The target is a cyanobacterial 4-hydroxybenzoate synthetase (chorismate lyase).

Target sequence: MQMNAQTLVLRPIFSQNFPRKRNYIQPVLLSPFQRILLTTNGTVTDMIEAYSGEAIKIKKLFEDQITITEDILPMNLKKGTEVIARKVLLQGKMSDRNYVYADSILVLDRLNEKMRTQLLQTKTPIGKLWVENKVEIFKENVELGKEHAGDLADYFQIEPEENLLYRTYCVISNHQYTMMITEKFPENNFRRKL

Starting antibody Fv, with each chain numbered sequentially: VH: EVQLVESGGGVVQPGGSLRLSCAASGFTFSNNAMHWVRQAPGKGLEWVSVIIAFTGDTYYADSVKGRFSISRDDSKNSLYLQMNSLRTEDTALYYCAKAIDYEIFGSGHFYHAMDVWGQGTTVTVSS VL: QSVLTQPPSASGTPGQRVTISCSGSSSKFRFYSVNWYQQLPGTAPKLLIYSNNKRPSGVPDRFSGSKSGTSASLAISGLQSEDEADYYCAALLRKNRLVFGGGTKLTVL

All structures and binding outcomes here are computed, not measured.

Heavy T55 rests against target K59 and L61, and heavy F105 against target D103–I105 and M180–T182. Do heavy T55W and F105Y weaken or strengthen the grip?

Prediction: They weaken it greatly, so the starting design remains the current lead. No reliable pose emerges. Either the bulky tryptophan or the added hydroxyl may fit poorly.

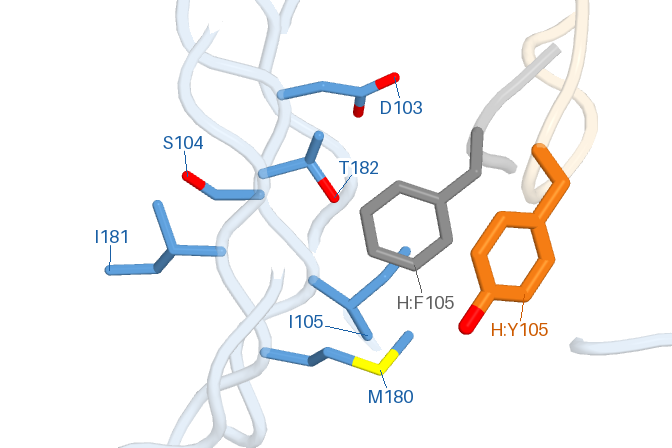
Heavy F105Y with target D103–I105 and M180–T182; the old side chain is gray, the new one orange and the target blue. Here and below, any dashes link polar atoms that lie close in one sampled model; the description keeps to bonds found in a majority of the models.

Heavy G106 grazes target K87 and D103, while heavy S107 hydrogen-bonds to target K87 and D151. What happens to binding with heavy G106Y and S107G?

Prediction: It likely drops sharply. The design finds no convincing placement. Tyrosine may crowd a turn that needs glycine, though removing the serine could also contribute.

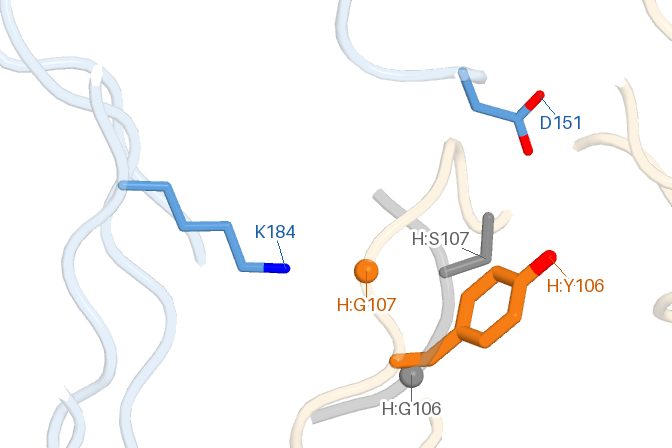
Heavy G106Y and S107G with target D151 and K184.

Heavy N31 hydrogen-bonds to target D64, heavy F54 covers target L61–E63, and heavy F105 lies across two target strands. With heavy N31Y, F54Y and F105W, does the binder hold on differently?

Prediction: Yes, it loses much of its hold. Heavy Y31 touches target D64 without the hydrogen bond, heavy Y54 trades target L61 for K60, and heavy W105 misses target I105. The larger rings may seat less well, but none is tested alone.

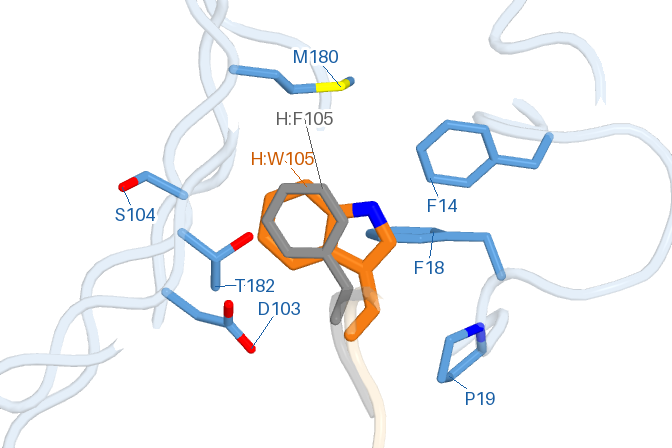
Heavy F105W with target residues including D103, S104, M180 and T182.

Heavy Y111 brushes target Y155, and light Y32 leans on target P160. Do heavy Y111S and light Y32L sacrifice binding strength?

Prediction: No, strength is roughly preserved, and the current lead stays. Heavy S111 makes no lasting contact, while light L32 still meets the proline. Nearby contacts shift, but neither ring appears essential.

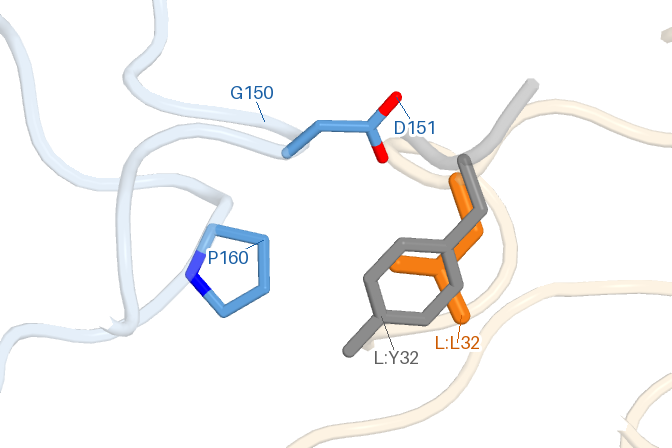
Light Y32L with target G150, D151 and P160.

Heavy G106 skims target K87 and D103, heavy F110 contacts target F62 and K87, and light R94 forms salt bridges with target D154 and E159. Would heavy G106D and F110Y with light R94I beat the current lead?

Prediction: Probably not; the design falls far short. Its pose is uncertain. Isoleucine cannot form salt bridges, and the new aspartate might repel target D103.

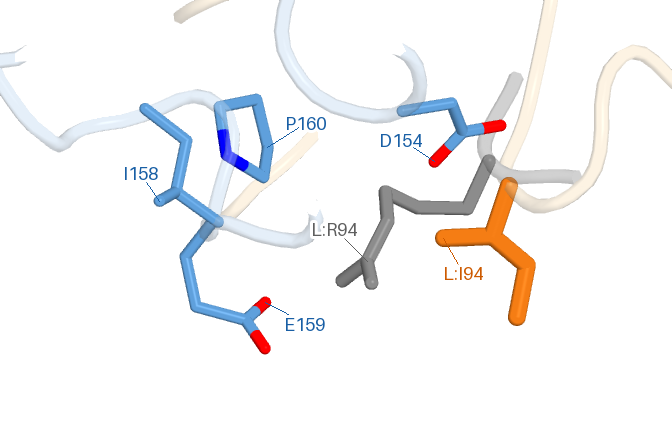
Light R94I with target D154 and I158–P160.

Heavy H109 touches target Y155 and hydrogen-bonds to the target D151 backbone. Light F31 lies against target H148, P160 and E161. Do heavy H109N and light F31Y loosen or tighten the grip?

Prediction: They tighten it, and this design becomes the current lead. Heavy N109 bonds to target D151 through its own backbone, and light Y31 keeps the same neighbours. Heavy N31 also reaches target F62. These small changes do not clearly explain the gain.

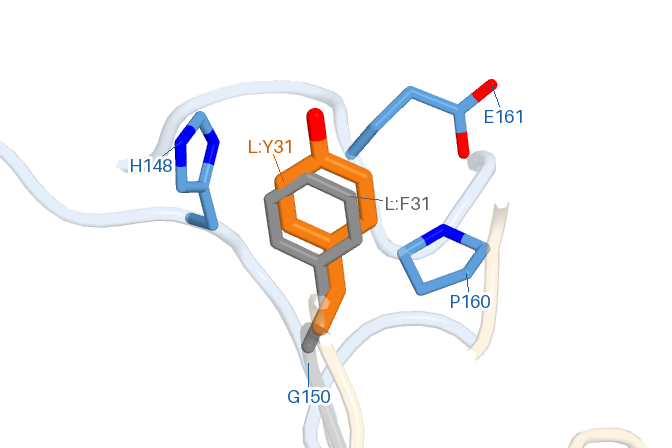
Light F31Y with target H148, G150, P160 and E161.

Heavy A53 grazes target L61, while the backbones of heavy N109 and light N96 bond to target D151 and D154, respectively. How does binding respond to heavy A53P and N109D with light N96R?

Prediction: It likely goes down. Heavy P53 remains peripheral, and light R96 keeps its bond while adding contact with target Y155. Heavy D109, however, sits close to target D151, making repulsion between the acids a plausible cause.

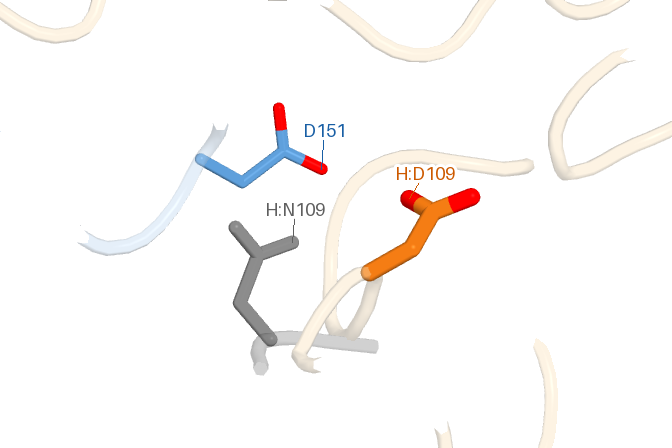
Heavy N109D with target D151, the old binder laid onto the new pose.

The heavy G108 backbone hydrogen-bonds to target Y101 and D151. Light K28 pairs with target E159 and E161. Do heavy G108P and light K28R change the hold?

Prediction: Yes, it slackens. Heavy P108 contacts target Y101, L152 and Y155 but loses both bonds; proline has no backbone NH to donate. Light R28 bridges only to target E159, and the salt bridge from heavy D57 to target K59 disappears. These polar losses probably outweigh the new packing.

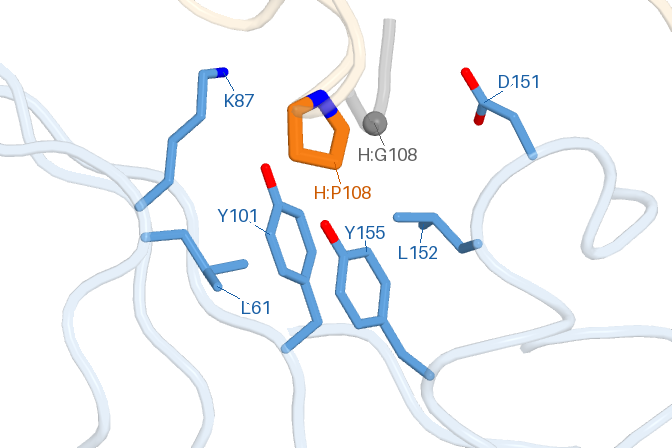
Heavy G108P with target residues including Y101, D151, L152 and Y155.

Heavy F105 spans target D103–I105 and M180–T182, heavy G106 skims target K87 and D103, and light Y31 meets target H148, P160 and E161. Do heavy F105I and G106S with light Y31H cost binding strength?

Prediction: Yes, a great deal. No dependable pose results. Branched isoleucine may cover the strands less well than a flat ring, and even serine may hinder the turn.

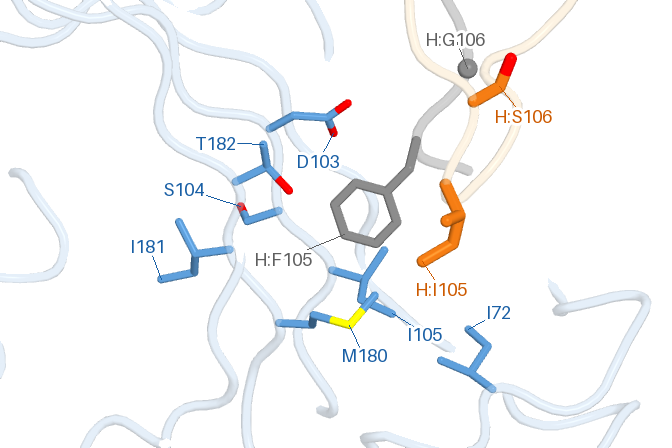
Heavy F105I and G106S with target residues including D103–I105 and M180–T182.

Heavy T55 sits against target K59 and L61, and light L93 just reaches target D154. Would heavy T55I with light L93F outdo the current lead?

Prediction: Probably not; it binds less well. Heavy I55 keeps only target L61, while light F93 stays marginal. A small hydroxyl side chain may suit the lysine's surroundings better.

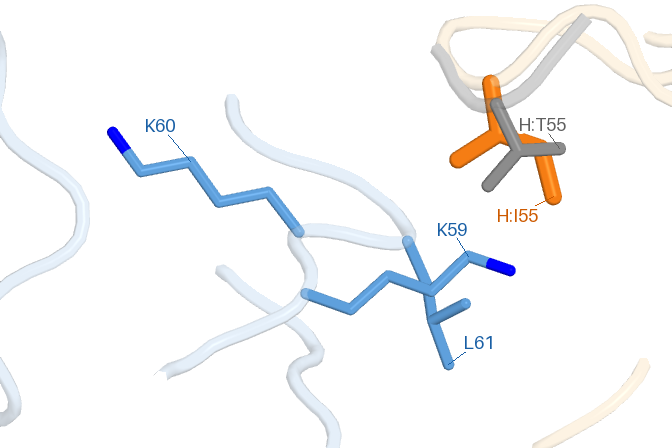
Heavy T55I with target K59, K60 and L61.

Heavy F54 and T55 together cover target K59 and L61–E63. Do heavy F54R and T55Q strengthen or weaken the grip?

Prediction: They weaken it. Heavy R54 bonds to the target E63 backbone, and heavy Q55 touches target K59 and bonds to the K60 backbone. The new bonds apparently fail to repay the lost hydrophobic packing.

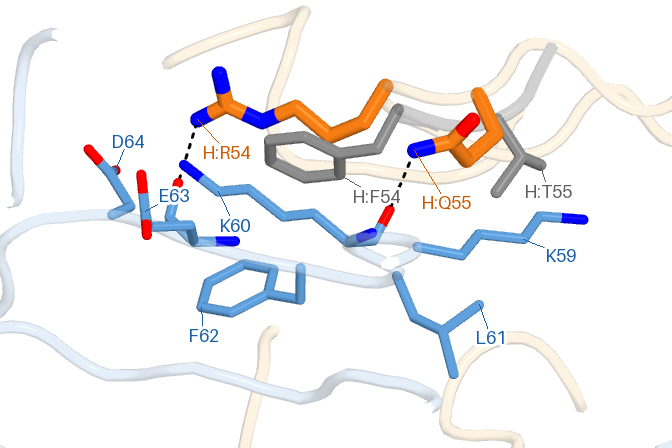
Heavy F54R and T55Q with target K59–D64.

Heavy F105 lies on target D103–I105 and M180–T182, beside heavy G106, which grazes target D103. Light L93 brushes target D154. What becomes of binding with heavy F105I and G106D plus light L93F?

Prediction: It likely falls steeply. Again, no trustworthy pose appears. Every design altering heavy F105 or G106 has fared this way, suggesting a demanding loop tip, although other swaps always accompany them.

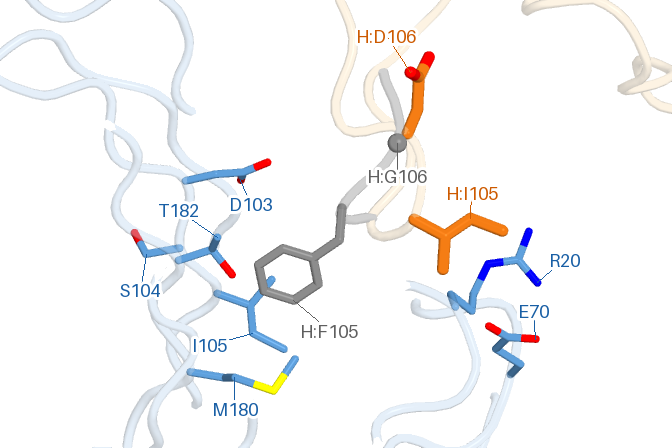
Heavy F105I and G106D with target residues including D103–I105, M180 and T182.

Heavy N32 has no stable target contact, the heavy S107 backbone bonds to target K87, and light L93 skims target D154. With heavy N32Y and S107K plus light L93Q, is the hold any different?

Prediction: Yes, it improves, making this design the current lead. Heavy Y32 settles against target F62 and D64 and hydrogen-bonds to the latter. Heavy K107 only brushes target E147, D151 and L152, and light Q93 stays peripheral. Tyrosine's new contacts offer the clearest explanation, perhaps aided by lysine's attraction to the acids, but no swap is isolated.

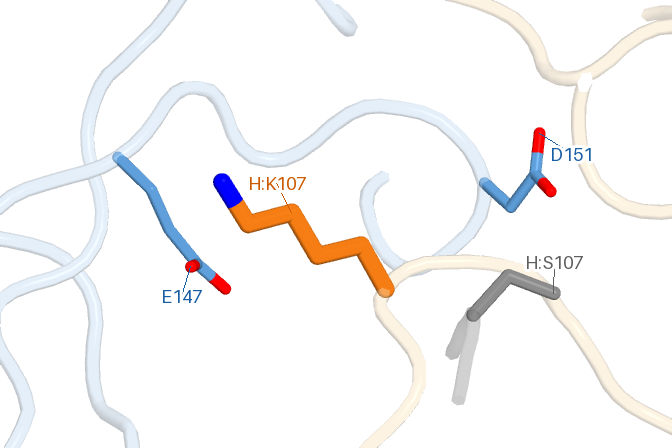
Heavy S107K with target E147 and D151.

Heavy F54 now contacts target K60, F62 and E63, heavy T55 touches target K59, and light L92 rests on target D151. Do heavy F54L and T55S with light L92R give up binding strength?

Prediction: Yes, strength declines. Heavy S55 keeps its contact, and light R92 gains a salt bridge to target D154 and a bond to the D151 backbone. However, heavy L54 loses target E63, and heavy N109 and H112 lose hydrogen bonds to target Y155 and D151, respectively. Arginine may disturb that polar network.

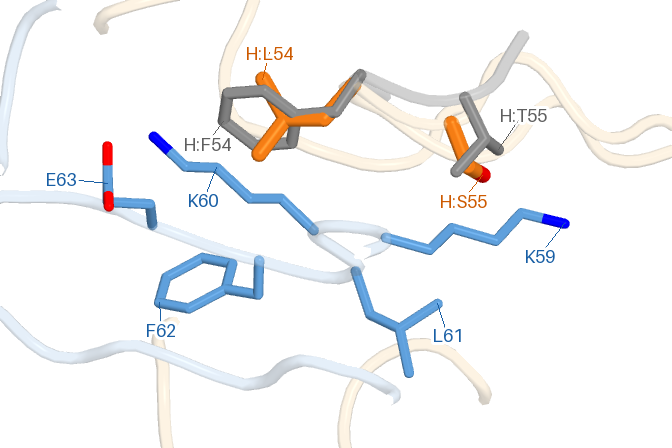
Heavy F54L and T55S with target K59–E63.

The best design carries heavy N32Y, S107K and H109N with light F31Y and L93Q, and is predicted to bind far better than the start.

Final sequence: VH: EVQLVESGGGVVQPGGSLRLSCAASGFTFSNYAMHWVRQAPGKGLEWVSVIIAFTGDTYYADSVKGRFSISRDDSKNSLYLQMNSLRTEDTALYYCAKAIDYEIFGKGNFYHAMDVWGQGTTVTVSS VL: QSVLTQPPSASGTPGQRVTISCSGSSSKFRYYSVNWYQQLPGTAPKLLIYSNNKRPSGVPDRFSGSKSGTSASLAISGLQSEDEADYYCAALQRKNRLVFGGGTKLTVL

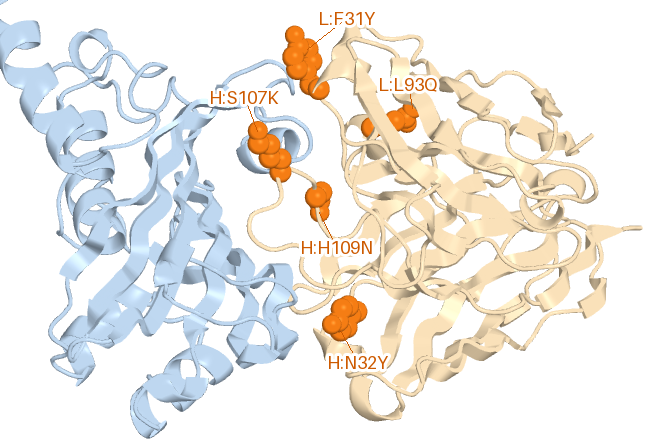
The final complex, with the target pale blue, the binder pale orange and the changed side chains as orange spheres.

The predictions favor phenylalanine at heavy 105 across target D103–I105 and M180–T182, with glycines retained at heavy 106 and 108. Along target K59–D64, they favor tyrosine at heavy 32, phenylalanine at heavy 54, threonine at heavy 55 and a salt bridge from heavy D57. Around target D151 and Y155, neutral hydrogen-bonding groups such as heavy N109 fare well. Target E159–E161 suits positive light K28 and R94 alongside aromatic light Y31.

Because every design combines swaps, these preferences remain inferences. They argue against remodelling the heavy 105–106 tip, placing an acid beside target D151, or adding polar contacts at the expense of established packing and hydrogen bonds.